The starting design was a nanobody directed at a monooxygenase from Chloroflexota. All structures and binding outcomes described here came from computation, and none was measured. Residues are numbered sequentially along each chain, not by an antibody scheme.

Target, possibly one domain of the enzyme: MSDMLLQLNFKYNVTSAEYEGAVSPLADQFAAVPGLRWKIWMINETESEAGGIYLFEDEASLKALLESELAAGVMAHPALSDFSVKTFAVMDALTVVTRGPVG

Starting nanobody: QVQLVESGGGLVQAGGSLRLSCAASGRTSSIDAMGWFRQAPGKERDIVAAIIYVYDTTYYADSVKGRFTISRDNAKNTVYLQMNSLKPEDTAVYYCNARLVSLRTLRSIDSWGQGTQVTVSS

Predicted structure:
Amino acid sequence: MSDMLLQLNFKYNVTSAEYEGAVSPLADQFAAVPGLRWKIWMINETESEAGGIYLFEDEASLKALLESELAAGVMAHPALSDFSVKTFAVMDALTVVTRGPVG
Amino acid sequence: QVQLVESGGGLVQAGGSLRLSCAASGRTSSIDAMGWFRQAPGKERDIVAAIIYVYDTTYYADSVKGRFTISRDNAKNTVYLQMNSLKPEDTAVYYCNARLVSLRTLRSIDSWGQGTQVTVSS
Repeated sequence: MSDMLLQLNFKYNVTSAEYEGAVSPLADQFAAVPGLRWKIWMINETESEAGGIYLFEDEASLKALLESELAAGVMAHPALSDFSVKTFAVMDALTVVTRGPVG
Repeated sequence: QVQLVESGGGLVQAGGSLRLSCAASGRTSSIDAMGWFRQAPGKERDIVAAIIYVYDTTYYADSVKGRFTISRDNAKNTVYLQMNSLKPEDTAVYYCNARLVSLRTLRSIDSWGQGTQVTVSS
């Protein structure tokens, strides 16, 4: 069990409504990402910050996303900036106690 | 490092058209996206349009959709912004942007042109 979490956040230089409209069509693409178990899409409209928490079944599939054309396209988009990309292993025993959705 | 030189700004009446050009030089093979931003007095610099090279797709701000068209000429390392049906609200300094992405370091780096003034009178 090598579940891995990705935190990928950024600032957006458009209105929150424009951001939501632009990323809504990407949901199916992210749902098809190999090894992705789920993604929680996050937004903070006050700070114009958005992103997600991603659970991957292993480190290899997480790395494959970060090296993918999908990730490259997100990071290339000039309306997005201040990218924060962090990866974590799941602390399984603690996560189970608090009923985290990991397995 | 990428240098950007903009041209094509000027004064035009409402309803008119202008075509902006941005010539890129230097390490142009590393560019992952190019776009146009604009800044009106007392306002923040806002994105107008962009070409994302990895997807070969375009983005337009809602305020310019249907009126502005971004395009590129890869042989000349140049992007263009065709601005039609101009309104006084389009008055701003327009800046060209080039973005380079490093997936190895997970960073993006932006280069900017000097800006070109577009003034739309009624």

The nanobody sat over a target helix ending at A76 and the loop that follows it. Binder residues A33, F37, I47, A50 and I52 gathered around target P78, while R99 in CDR3 hydrogen-bonded to the backbone of target M75, H77 and L80. Further along CDR3, V101 and L103 lay against the helix, and L106 reached target V85 on a strand.

From CDR2, V54 and Y55 met the helix around target E69, and Y59 touched target V14 and H77. Framework residues R45 and D62 made backbone hydrogen bonds to target N13 and E18, respectively, with D62 close to the like charge of E18.

## Candidate 1: V101S+R107L

Binder V101 rested against target M75 and A76, whereas R107 only grazed M75. Predicted binding was reduced by V101S+R107L, and the starting design remained the running best.

S101 kept M75 but lost A76, and L107 stayed marginal. Binder S108 gained a hydrogen bond to the target M75 backbone. The loss of nonpolar contact at position 101 may have outweighed that bond, although neither mutation was tried alone.

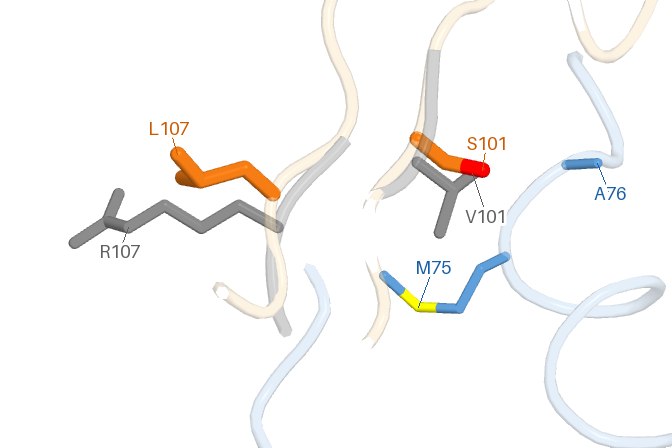
V101S+R107L beside target M75 and A76, with old side chains in gray, new ones in orange and target residues in blue. Dashes in these pictures mark polar contacts in a single prediction; the text counts only contacts that most of the models share.

## Candidate 2: A33P+L106H

This pair replaced binder A33, which touched target A76 and P78, and L106, which touched target V85. Against the starting design, predicted binding was greatly reduced.

The nanobody could no longer be placed reliably on the target. Proline restricts the backbone and removes its amide hydrogen, which could have distorted the surface receiving P78, but the histidine may also have contributed.

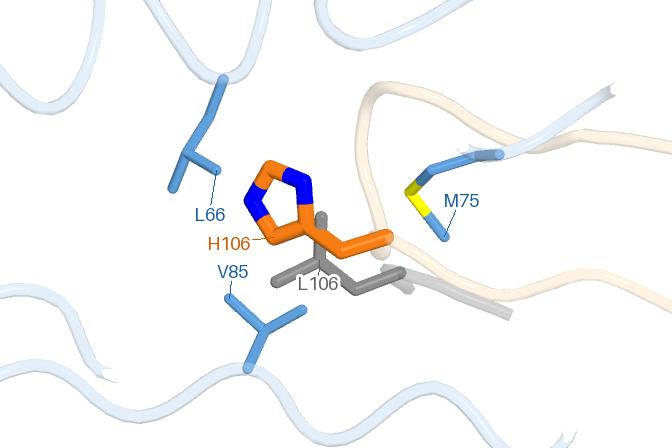
L106H with target L66, M75 and V85.

## Candidate 3: Y59L+L106I

Binder Y59 spanned target V14 and H77, and L106 leaned on target V85. Changing them to leucine and isoleucine reduced predicted binding relative to the start.

L59 held on to H77 but no longer reached V14, while I106 added target M75 to its contact with V85. The shorter side chain at position 59 seemed the likelier cost, though this pair alone could not show that.

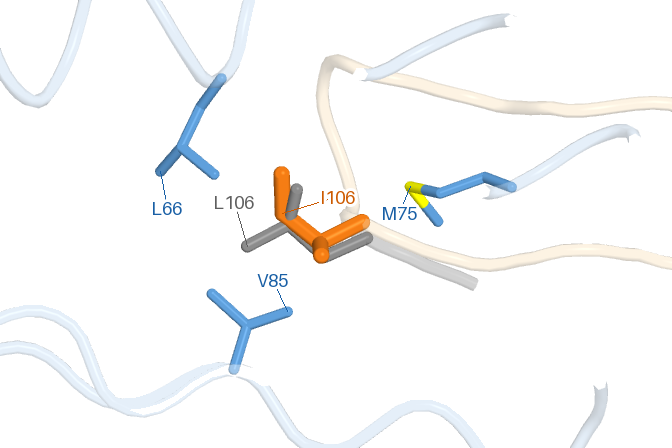
L106I near target L66, M75 and V85.

## Candidate 4: L106Q

L106Q put a polar amide in place of the binder leucine lying against target V85. Predicted binding was essentially unchanged, so the starting design was kept.

Q106 still touched V85, and elsewhere binder Y55 lost its hydrogen bond to the target E69 backbone. Apparently neither that bond nor a strictly hydrophobic residue at position 106 was essential.

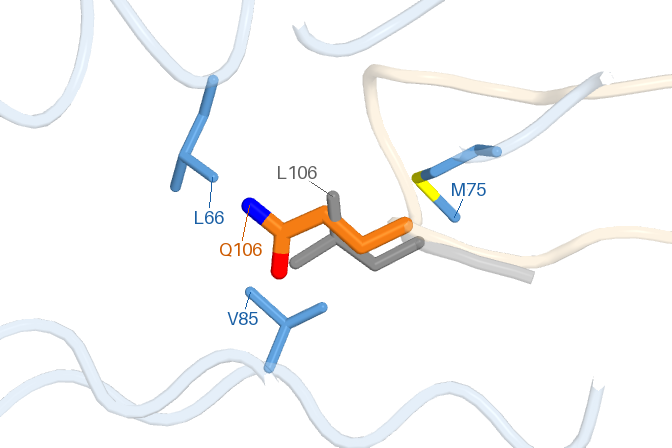
L106Q alongside target L66, M75 and V85.

## Candidate 5: Y59L

Here Y59L came alone, removing the binder ring that contacted target V14 and H77. The result was reduced predicted binding compared with the start.

Once more L59 touched only H77. This mutation was enough to account for the outcome of candidate 3, probably because leucine lacks the length and flat face that let tyrosine bridge separate target loops.

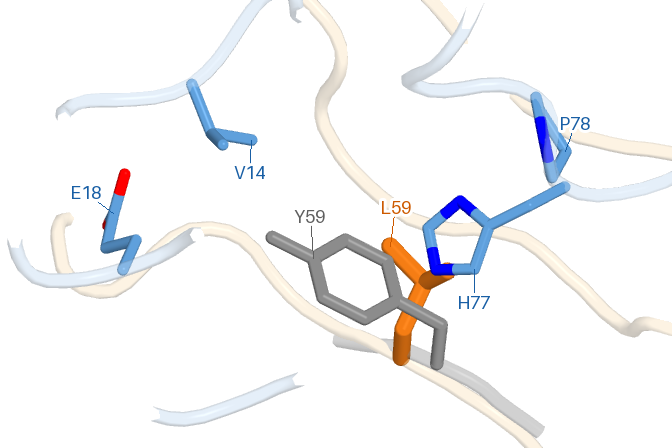
Y59L with target V14, E18, H77 and P78.

## Candidate 6: R99Y

Binder R99 hydrogen-bonded to the backbone of target M75, H77 and L80 and lay against A76. With tyrosine in its place, predicted binding was sharply reduced from the starting level.

No dependable bound arrangement emerged. The end of a helix typically exposes backbone carbonyls, which suit the positive charge and multiple hydrogen-bond donors of arginine. A rigid ring bearing one hydroxyl probably could not reproduce that fit.

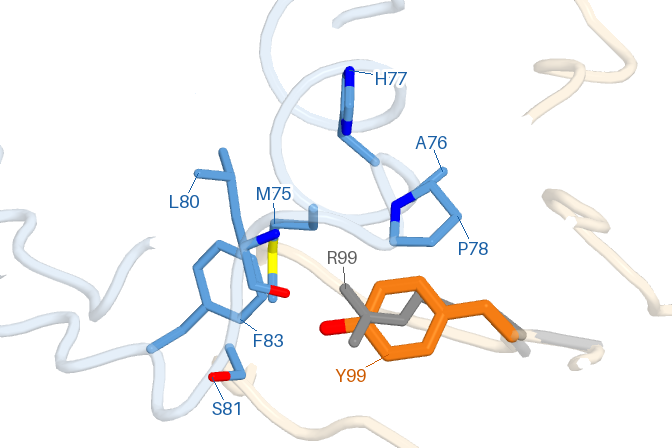
R99Y laid onto the earlier design's pose, with target M75, A76, H77, P78 and L80.

## Candidate 7: V101L+L103W

Both mutations enlarged binder residues on the target helix, where V101 touched M75 and A76 and L103 touched E67 and A72. Together they reduced predicted binding, leaving the starting design as the running best.

L101 added A72 to its contacts, while W103 kept A72 and lost E67. The extra bulk may have fitted poorly with both side chains meeting at A72, but their separate effects were unknown.

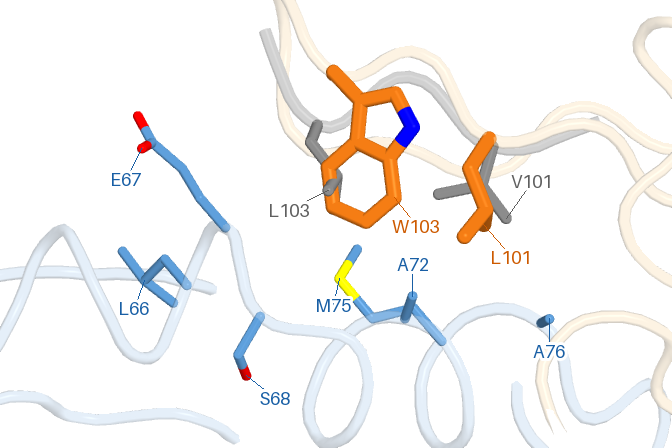
V101L+L103W against target E67, A72, M75 and A76.

## Candidate 8: A33S+L106F

Binder A33, beside target A76 and P78, became serine, and L106, on target V85, became phenylalanine. Predicted binding improved over the start, and both mutations were carried forward in the new running best.

S33 kept the alanine's contacts and added a hydrogen bond to the A76 backbone. F106 extended across target L66, M75 and V85, and binder R99 picked up contact with P78. Either the new bond or the broader hydrophobic coverage could have supplied the gain.

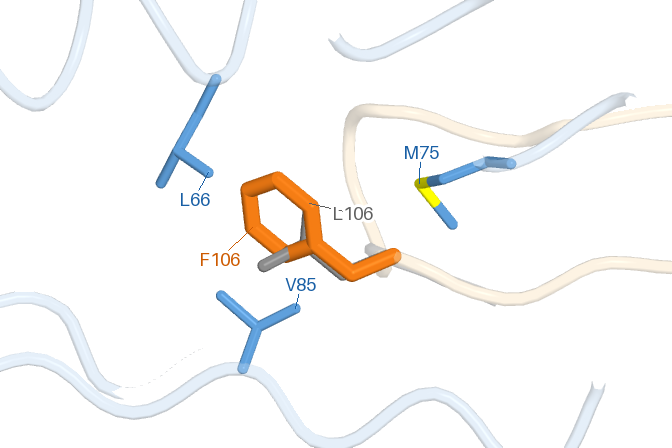
L106F among target L66, M75 and V85.

## Candidate 9: F106M

The binder's F106 ring, in contact with target L66, M75 and V85, was exchanged for a flexible methionine. This left predicted binding about the same, and F106 was retained.

M106 touched M75 and V85 but not L66, so neither the ring nor its reach to L66 appeared necessary. That hinted at a role for S33 in the previous gain, although the M75 contact shared by phenylalanine and methionine could also have mattered.

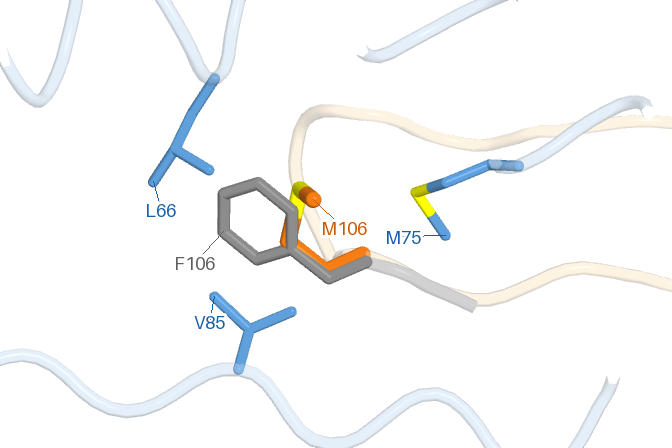
F106M with target L66, M75 and V85.

## Candidate 10: R99Y

R99Y was now made alongside S33 and F106, where the binder arginine bonded to the backbone of target M75, H77 and L80 and touched A76 and P78. Predicted binding was greatly reduced relative to the running best.

Again the complex could not be modelled with confidence. The added contacts at positions 33 and 106 evidently did not make the arginine dispensable.

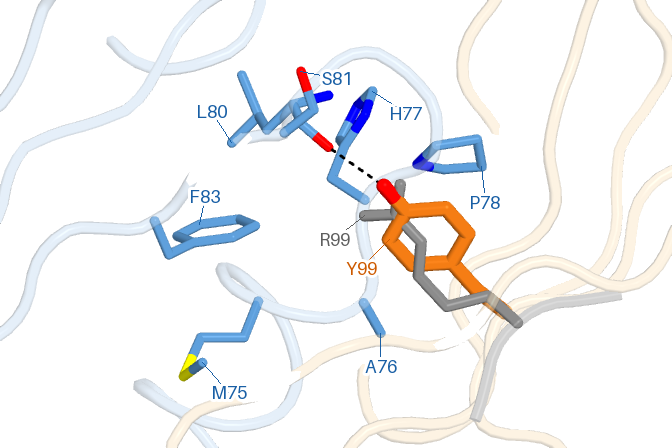
R99Y near target M75, A76, H77, P78 and L80.

## Candidate 11: I52L+Y59L

In the running best, binder I52 touched target H77, and Y59 touched both V14 and H77. Turning both into leucine caused a large reduction in predicted binding.

Each leucine contacted H77, and V14 was lost as before. The drop exceeded that of Y59L alone in the starting design, suggesting that the branching of isoleucine mattered at position 52. The contacts themselves did not explain the difference.

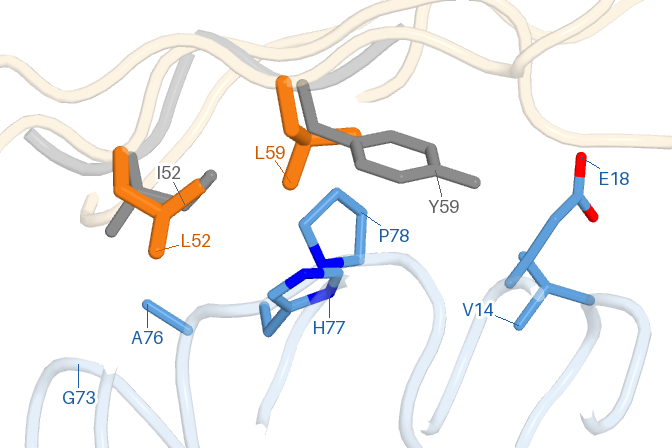
I52L+Y59L with target V14, G73, A76, H77 and P78.

## Candidate 12: A50S+R99Q

Binder A50, against target P78, became serine. R99, bonded to the backbone of target M75, H77 and L80, became glutamine. Predicted binding fell far below that of the running best.

The nanobody shifted on the target. S50 still met P78, but Q99 made none of the arginine's hydrogen bonds and only brushed target A76. Binder S33 also lost its bond and its contacts with A76 and P78. The shorter, neutral glutamine was the probable cause, in keeping with both R99Y results, though A50S was not tested separately.

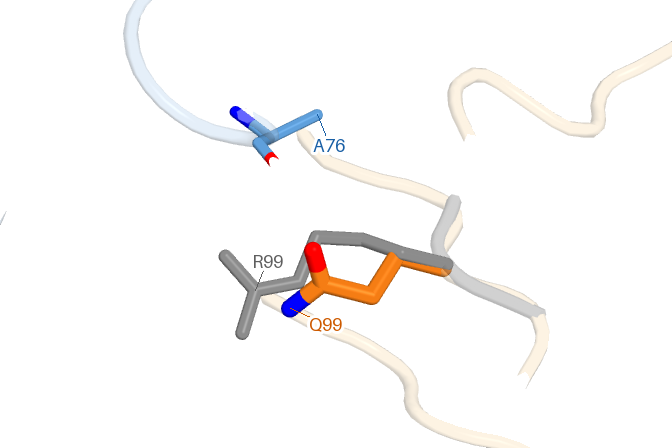
R99Q beside target A76, with the old binder laid onto the new pose.

## Candidate 13: Y59L+L103F

These mutations replaced binder Y59, on target V14 and H77, and L103, on target E67 and A72. Compared with the running best, predicted binding was strongly reduced.

L59 lost V14, and F103 traded E67 for target M75 while keeping A72. Binder S33 and R99 both lost contact with target P78. A ring at position 103 may have disturbed the fit and added to the cost of Y59L, but like the earlier tryptophan it was never tried alone.

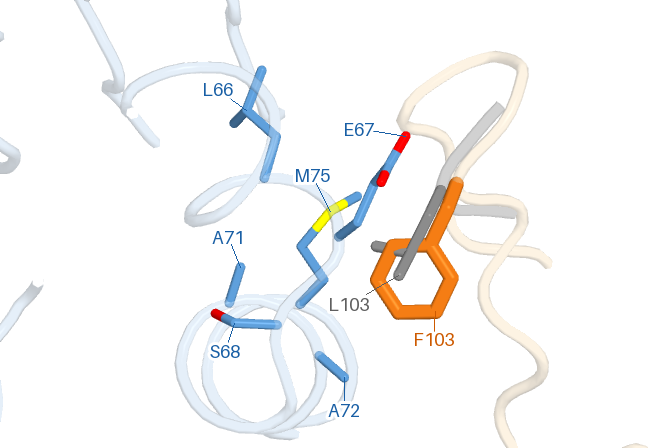
L103F near target E67, A71, A72 and M75.

## Candidate 14: Y55F

Binder Y55 hydrogen-bonded to the backbone of target E69 and L70 and lay against those residues and G73. Y55F removed its hydroxyl. Predicted binding was improved, and F55 joined S33 and F106 in the running best.

Without those bonds, the ring left E69 and settled against target L26, L70 and G73. Binder I52 gained contacts with target G73 and A76, and Y59 with target A22. The leucine-lined patch probably suited a wholly nonpolar ring, and the tyrosine's bonds may not have repaid the cost of taking its hydroxyl out of water.

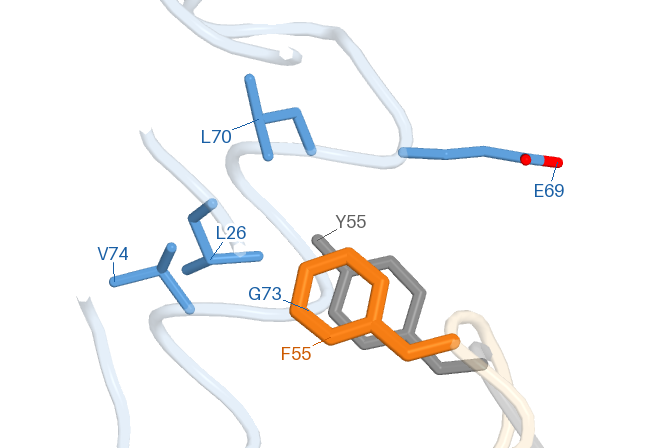
Y55F among target L26, E69, L70, G73 and V74.

## Candidate 15: D56G

Binder D56 in CDR2 had no consistent contact with the target. Its mutation to glycine made no appreciable difference to predicted binding and was not kept.

G56 did not engage the target either, which likely explained why losing a charge and loosening the backbone mattered so little.

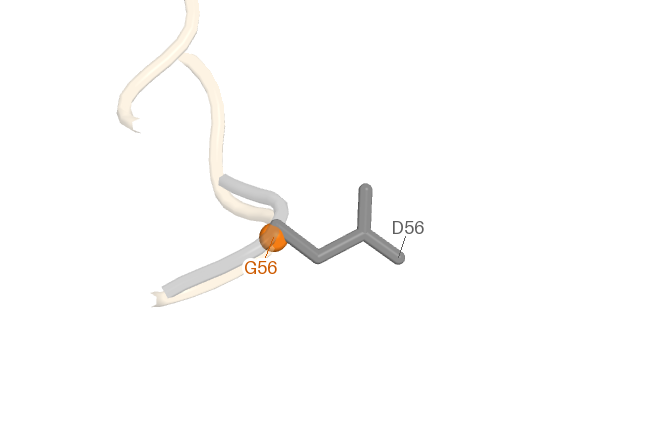
D56G, with no target residue close enough to be drawn.

## Candidate 16: T105R

T105R placed a long, positive side chain at a CDR3 position that made no lasting target contact. Predicted binding stayed level, and the running best stood.

Despite its reach, R105 found no stable partner, so its charge presumably remained in solvent.

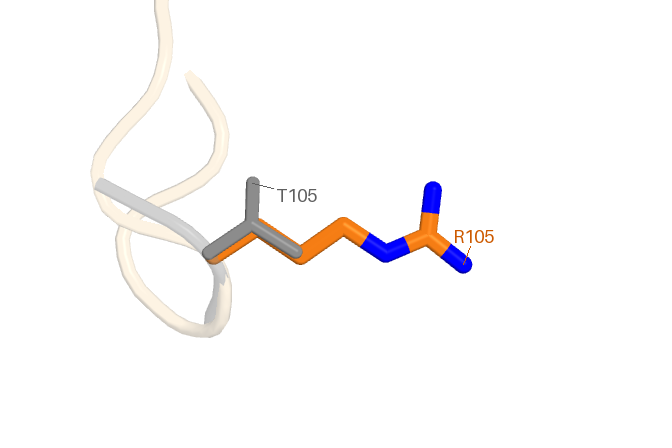
T105R, with no target residue near enough to appear.

## Candidate 17: I52Q

Binder I52 by now rested on target G73, A76 and H77. Substituting glutamine severely reduced predicted binding against the running best.

Q52 formed a hydrogen bond to the G73 backbone and still touched G73 and A76, but it lost H77. Binder V54 also gained contact with G73. The new bond probably could not offset burying a polar amide and giving up the isoleucine's shape, a reading consistent with the I52L pair.

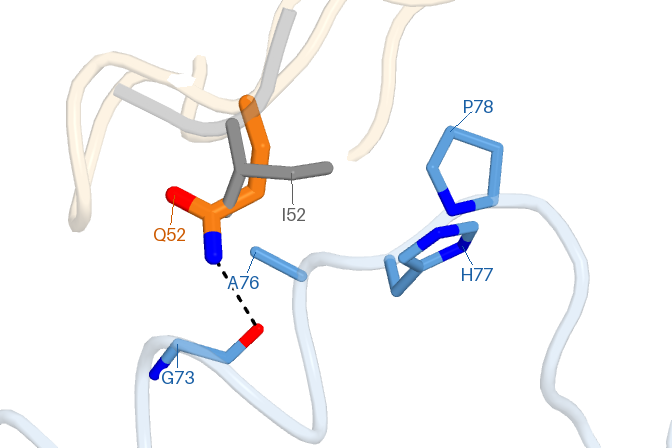
I52Q with target G73, A76, H77 and P78.

## Candidate 18: N97F

Binder N97, at the base of CDR3, only skimmed target P78. With phenylalanine there, predicted binding was effectively unchanged, and the mutation was left out.

F97 made fuller contact with P78, while binder R99 lost its own contact with that proline. One interaction may simply have replaced the other.

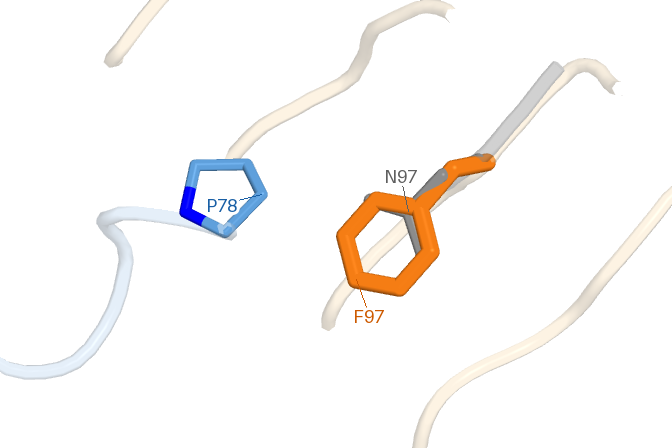
N97F beside target P78.

## The resulting design

The best design overall was candidate 14, which carried A33S+Y55F+L106F. Its predicted binding was greatly improved over the start, and its interface was modelled with confidence.

Final nanobody: QVQLVESGGGLVQAGGSLRLSCAASGRTSSIDSMGWFRQAPGKERDIVAAIIYVFDTTYYADSVKGRFTISRDNAKNTVYLQMNSLKPEDTAVYYCNARLVSLRTFRSIDSWGQGTQVTVSS

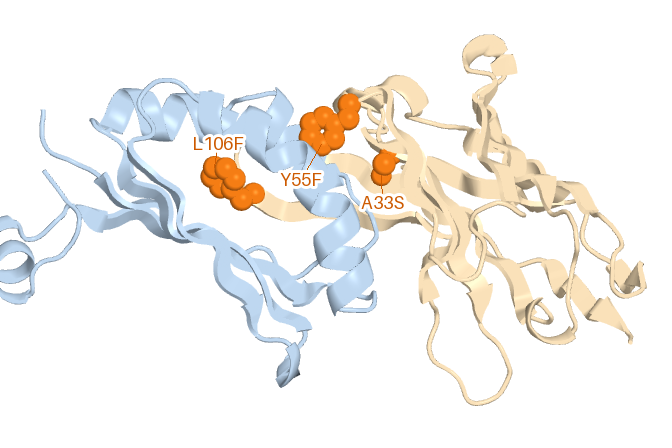
The whole final complex, with the target in pale blue, the binder in pale orange and the side chains of A33S+Y55F+L106F as orange spheres.

## What the predictions favored

The predictions favored a binder that gripped the end of the target helix and the loop around P78. Arginine at binder position 99 appeared central, bonding to the backbone of target M75, H77 and L80, and every candidate that replaced it fared far worse. Serine at binder position 33 added a backbone bond in the same region, although its benefit was never separated from that of L106F.

In CDR2, the preference was for well-fitted, largely nonpolar side chains: isoleucine at 52, phenylalanine at 55 against target L26 and L70, and tyrosine over leucine at 59. Hydrogen bonds alone were a poor guide, since predicted binding improved when position 55 gave them up and fell when position 52 gained one.

In CDR3, phenylalanine and methionine served about equally at 106, over target M75 and V85. V101 and L103 were best left alone, on the evidence of paired mutations only, and the changes tried at binder positions 56, 97 and 105 offered no gain. The predictions argued most clearly against replacing R99, putting glutamine at 52 or shortening Y59 to leucine, and more tentatively against proline at 33 or a bulky aromatic at 103.